# Changing a nanobody against a LytTR-type domain

The target was an HTH LytTR-type domain-containing protein from an unclassified Flavihumibacter, and the sequence used may represent just one domain.

Target sequence: MSTPYYFYRNNGFLMQMHIDVIALLEVNKNYVRFFTKHGQVDIRTTLENALAQLPKNHFIQVHRSYAVPFNQIDRIGKDSLFIFADPNLEIPISRKYYKELLKHIKIIGPDLLEPDQTDENIEL

Starting nanobody, 116 residues: QVQLQESGGGLVQAGGSLRLSCAASGNIKGIYFMGWYRQAPGKEREFVAGIFVGGINYADSVKGRFTISRDNAKNTVYLQMNSLKPEDTAVYYCAAQKLSSTPLYWGQGTQVTVSS

Predicted complex (target, then binder):
Amino acid sequence: MSTPYYFYRNNGFLMQMHIDVIALLEVNKNYVRFFTKHGQVDIRTTLENALAQLPKNHFIQVHRSYAVPFNQIDRIGKDSLFIFADPNLEIPISRKYYKELLKHIKIIGPDLLEPDQTDENIEL
Amino acid sequence: QVQLQESGGGLVQAGGSLRLSCAASGNIKGIYFMGWYRQAPGKEREFVAGIFVGGINYADSVKGRFTISRDNAKNTVYLQMNSLKPEDTAVYYCAAQKLSSTPLYWGQGTQVTVSS
Repeated sequence: MSTPYYFYRNNGFLMQMHIDVIALLEVNKNYVRFFTKHGQVDIRTTLENALAQLPKNHFIQVHRSYAVPFNQIDRIGKDSLFIFADPNLEIPISRKYYKELLKHIKIIGPDLLEPDQTDENIEL
Repeated sequence: QVQLQESGGGLVQAGGSLRLSCAASGNIKGIYFMGWYRQAPGKEREFVAGIFVGGINYADSVKGRFTISRDNAKNTVYLQMNSLKPEDTAVYYCAAQKLSSTPLYWGQGTQVTVSS
């Protein structure tokens, strides 16, 4: 399909990273921390630049400091979400990104008029 | 503000087994890493095993002999140590890290002694 891997600079090498191993991105000052099943990788870039380089429909930003792959989203609450890679790890969602996130997911159930009205009644 | 409490260390003969436990308490929200390090006398603390987001890593010296696992409901990680060798003798420390690049939190350590 799309390119399944990327290279990044580390300790004098170009290291390969497959997109499928990435579970979470976190802003860490001048770096973006890529949380993978093999550990974490810090890449000197911005979250905006990292997301522009990754497949466009694979990741979604949920906070100024966080992005997640769609296929990792397990549960979405009012102010946070959880990922399959670590079901107890709570990832914050800011209000701005929560509304955008709801536009990109398909919800089976009653036809709801406003996303904000559903926030109070989301249960797992 | 995360407290880590290790247990399960002790004296065991070579070839034997021990199971270490580490329970996390306090402000545990956002912990993404839990794992084990060890420090033998006169040596630097070294990584043994860890549970990262979506994965598990082991030091080469313990692969196939040690197994790390986590009970998410109890915020507890375990280290099952099989086929123990005298060179596994060390103080074993539990470590944890939270999102936002906080420093590692450390437990007080538990002594593992493997007699030949």

The site spanned strands and adjoining loops of the target. It included hydrophobic L24, F35, Y66, L89 and I91, acidic E26, D86 and E90, and basic R33 and K37. Numbering runs sequentially along each chain rather than following an antibody scheme. All structures and binding outcomes were computational estimates, and none was measured.

## Mutant 1: G to A at position 55, S to G at position 100

Carrying these changes, the binder was predicted to improve on the starting design, and both were kept. A55 in CDR2 only grazed target K37, as glycine had, while G100 in CDR3 retained the backbone hydrogen bond to target E26, which needed no side chain. Binder F52 gained packing against target F35 and Q40, suggesting a subtle reseating.

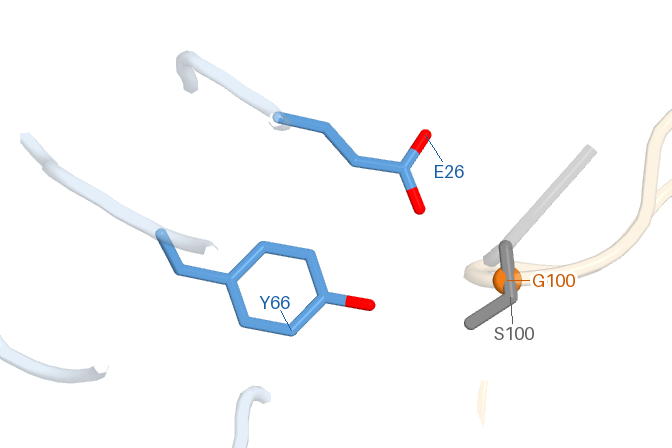
S to G at position 100 near target E26 and Y66, with old side chains gray, new ones orange and target residues blue. Here and below, any dashes link polar atoms that lie close in one sampled model; the text counts only contacts that most of the models share.

## Mutant 2: Y to K at position 32, F to L at position 52

There was reason to expect stronger binding, and this became the best design so far. In CDR1, K32 preserved tyrosine's packing against target F35 and L89 and added a salt bridge to E26, despite the like charge of target R33 nearby. Lysine's greasy stem and charged tip plausibly suited this mixed surface. The smaller L52 kept target F35 but released G39 and Q40, while binder V53 gained target L24 and L89.

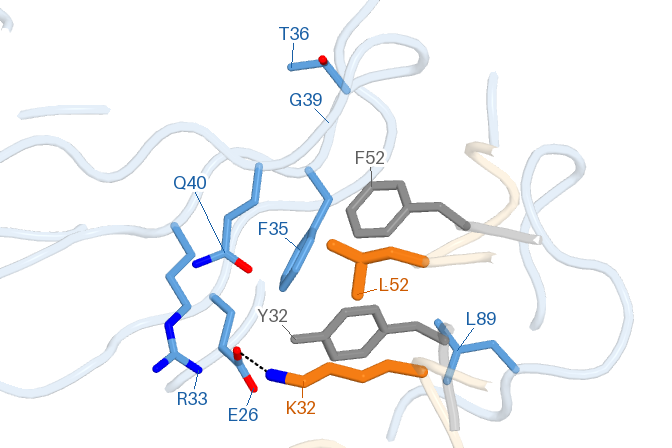
Y to K at position 32 and F to L at position 52 near target E26, R33, F35 and L89.

## Mutant 3: G to Y at position 30, V to M at position 53

When these changes were introduced, the modelled complex was far weaker, and both were dropped. Y30 packed against target E90 and P92, where glycine had made little contact. M53 met the same target residues as valine (L24, F35 and L89), but binder G54 and G100 lost backbone hydrogen bonds to target D86 and Y66, respectively. Added bulk may have displaced the loops.

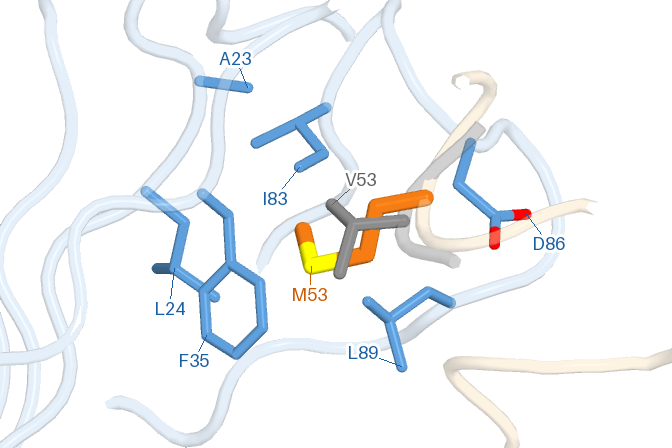
V to M at position 53 near target L24, F35, D86 and L89.

## Mutant 4: L to N at position 99, S to L at position 101

Predicted binding with this pair worsened greatly, and it was discarded. No reliable pose emerged. Binder L99 had rested against target Y66, L89 and I91, whereas S101 had no lasting partner, so losing a hydrophobic anchor at 99 seemed the likelier cause.

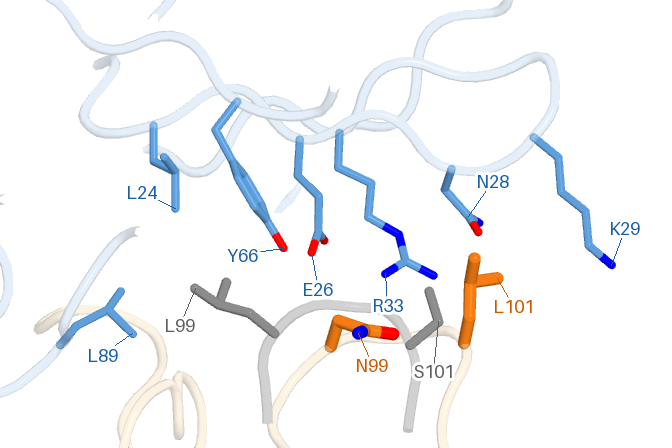
L to N at position 99 and S to L at position 101, overlaid on the earlier pose near target N28, Y66 and L89.

## Mutant 5: G to R at position 30, L to H at position 99, S to R at position 101

Carrying these three, the binder was severely impaired in predicted binding, and none was kept. R30 formed a salt bridge with target E90, H99 hydrogen-bonded to target Y66 and the E90 backbone, and R101 brushed target N28. However, histidine lacked leucine's contact with target I91, and the backbone bonds to target D86 and Y66 disappeared. The new polar contacts apparently could not compensate.

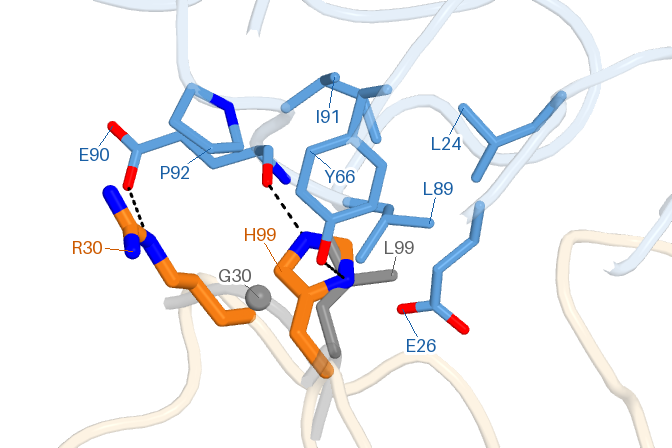
L to H at position 99 and G to R at position 30 near target Y66, E90 and I91.

## Mutant 6: L to N at position 52, V to S at position 53

There was reason to expect much weaker binding, so the pair was dropped. Binder L52 and V53 had together covered target L24, F35 and L89. Small polar side chains presumably served this oily patch poorly, although the mutant could not be placed with confidence.

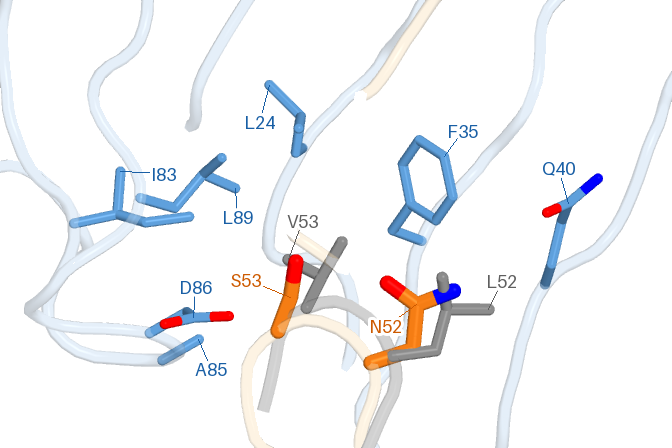
L to N at position 52 and V to S at position 53, overlaid on the earlier pose near target L24, F35 and L89.

## Mutant 7: N to L at position 57, T to D at position 102

When these were introduced, the computed complex was tighter, making this the best design so far. L57 packed against target G39, where asparagine had only skimmed H38. D102 replaced an unengaged threonine and formed a salt bridge with target R33, perhaps also easing that arginine's repulsion of binder K32. Either change could have contributed.

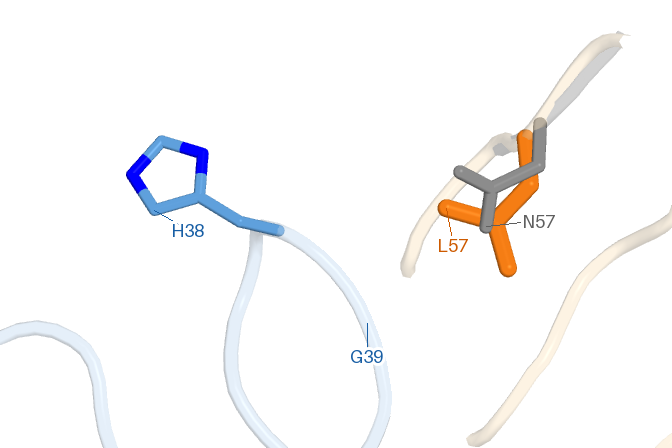
N to L at position 57 near target H38 and G39.

## Mutant 8: I to M at position 31, G to K at position 100, D to N at position 102

Predicted binding with these changes held roughly level, and they were not adopted. M31, like isoleucine, hardly reached target L89. K100 kept the backbone bond to target E26, lost that to Y66 and packed against S65. N102 exchanged the salt bridge with target R33 for a hydrogen bond. Gains and losses may have balanced.

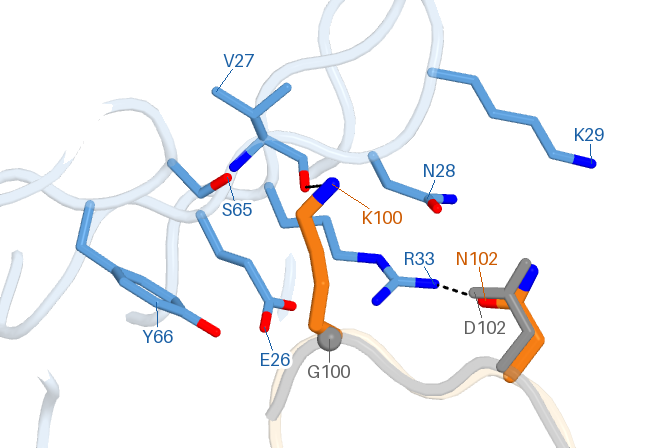
G to K at position 100 and D to N at position 102 near target E26, R33, S65 and Y66.

## Mutant 9: I to L at position 31, L to F at position 52

Carrying this pair, the binder was predicted to bind less well, and neither change stayed. Position 31 remained marginal, while F52 lost leucine's packing against target F35 and only grazed Q40. Binder D102 also lost its salt bridge. The rigid ring may have fitted less comfortably than leucine.

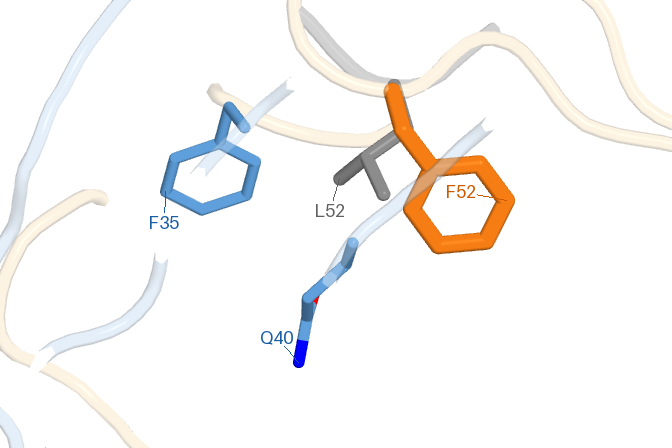
L to F at position 52 near target F35 and Q40.

## Mutant 10: L to Y at position 52, A to Y at position 55

There was reason to expect far weaker binding, and both were rejected. Y52 kept leucine's packing and added a hydrogen bond to target Q40. Where alanine had met only target K37, Y55 also reached A23, T36, A85 and the V21 backbone. These richer contacts did not explain the loss.

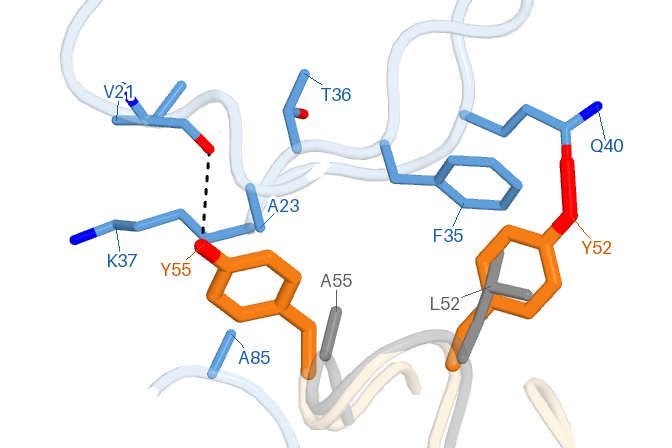
L to Y at position 52 and A to Y at position 55 near target V21, F35, K37 and Q40.

## Mutant 11: L to S at position 52, A to Y at position 55

When this pair was introduced, the modelled complex was again far weaker than the best design so far, and it was discarded. S52 scarcely reached target F35, while Y55 made much the same contacts as in mutant 10. The shared tyrosine was suspect, but both mutants had also removed binder L52.

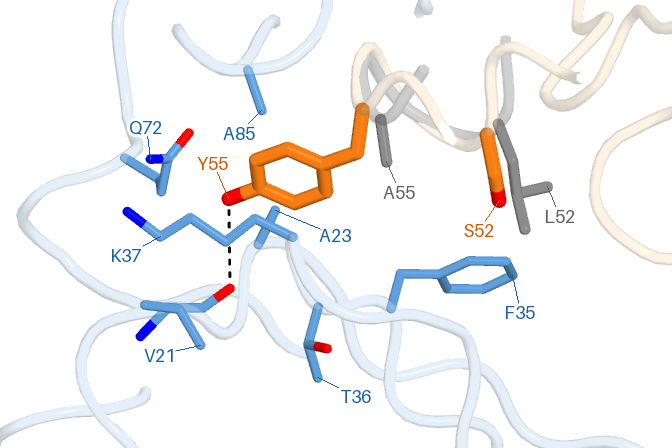
L to S at position 52 and A to Y at position 55 near target V21, F35 and K37.

## Mutant 12: V to P at position 53, L to Y at position 57, G to E at position 100

Predicted binding with these changes worsened sharply, leaving no dependable pose, and all were dropped. Proline may have distorted CDR2 over target F35, tyrosine may have crowded target G39, and glutamate may have repelled target E26.

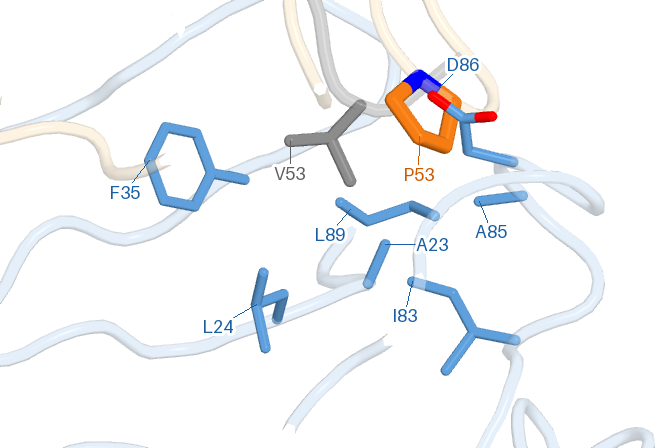
V to P at position 53, overlaid on the earlier pose near target L24, F35 and L89.

## Mutant 13: K to Y at position 29, G to Y at position 30

Carrying both tyrosines, the binder was essentially unchanged in predicted binding, and neither was kept. Y29 brushed target E90 as lysine had, while Y30 added packing against target E90 and P92. This edge apparently tolerated bulk without rewarding it.

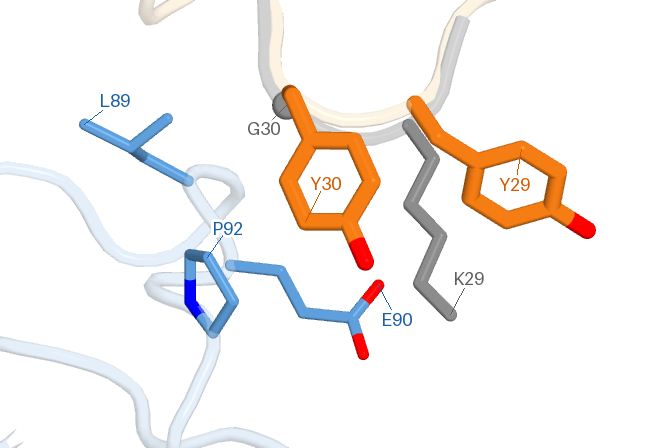
K to Y at position 29 and G to Y at position 30 near target L89, E90 and P92.

## Mutant 14: G to S at position 30, V to M at position 53

There was reason to expect weaker binding, and the pair was dropped. S30 made little contact. M53 retained valine's partners, but binder G54 again lost its bond to target D86, and binder L57 left target G39. Since mutant 13 had tolerated bulk at 30, methionine was the likelier problem here and in mutant 3.

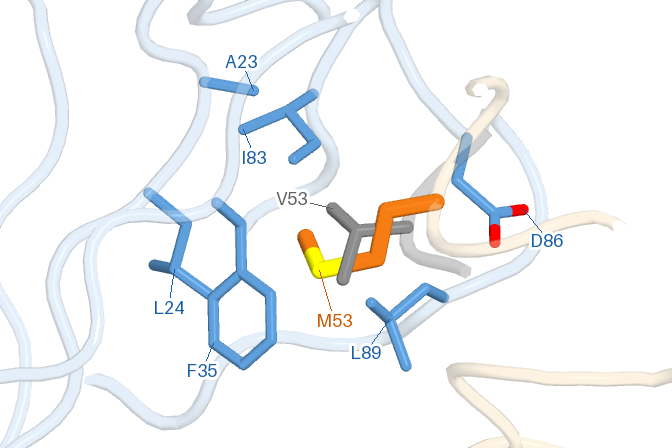
V to M at position 53 beside target L24, F35, D86 and L89.

## Mutant 15: G to T at position 30, I to L at position 56, K to Q at position 98

When these were introduced, the predicted complex was tighter, and all three were kept. T30, like glycine, only skimmed target L89 and E90, and positions 56 and 98 had no stable contact before or after. Binder K29 gained a backbone-to-backbone hydrogen bond with target E90, while binder K32 released target L89. Direct contacts did not explain the gain, which may have reflected loop shape.

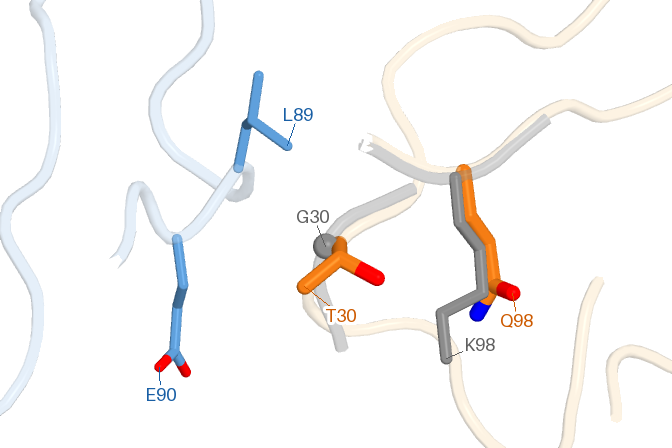
G to T at position 30 and K to Q at position 98, with target L89 and E90.

## Mutant 16: I to T at position 28, Q to H at position 98, L to F at position 104

Computed binding with these changes held about steady, and they were not adopted. Consistent with that, none of these positions engaged the target persistently, before or after.

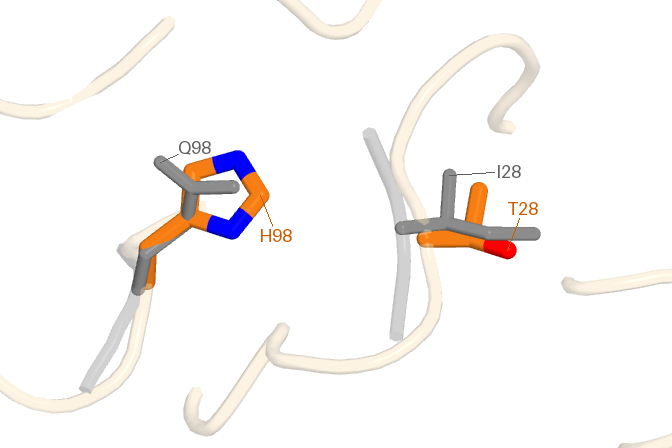
I to T at position 28 and Q to H at position 98, with no target residue close enough to draw.

## What the predictions favored

Mutant 15 was the best overall, combining the changes of mutants 1, 2, 7 and 15. It had a confidently modelled interface and far better predicted binding than the start.

Final sequence: QVQLQESGGGLVQAGGSLRLSCAASGNIKTIKFMGWYRQAPGKEREFVAGILVGALLYADSVKGRFTISRDNAKNTVYLQMNSLKPEDTAVYYCAAQQLGSDPLYWGQGTQVTVSS

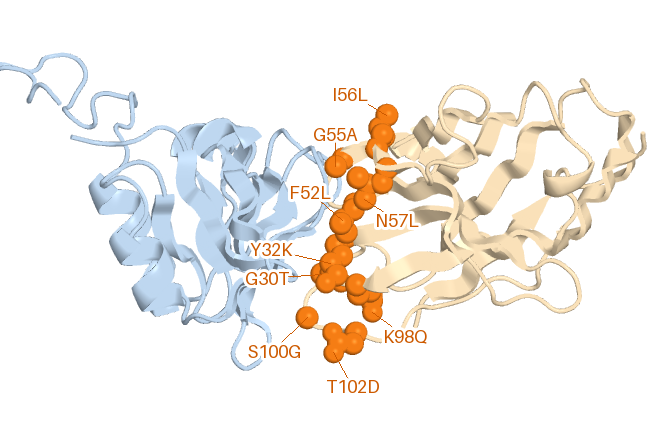
The final complex, with the target pale blue, the binder pale orange and side chains differing from the start as orange spheres.

The predictions favored compact aliphatic side chains on the target's hydrophobic patch: binder L52 and V53 around target F35, and binder L99 against target Y66, L89 and I91. Complementary charges surrounded them, with binder K32, D102 and framework R70 meeting target E26, R33 and D86, respectively. Binder A55 and L57 added peripheral packing, and the backbones of binder K29, G54, N72 and G100 supplied hydrogen bonds.

Because changes always came in groups, individual roles remained inferences. With that caution, the predictions argued against polar replacements at binder positions 52, 53 and 99, aromatic rings at 52 and 55, and methionine or proline at 53. Extra contacts alone were a poor guide to predicted affinity.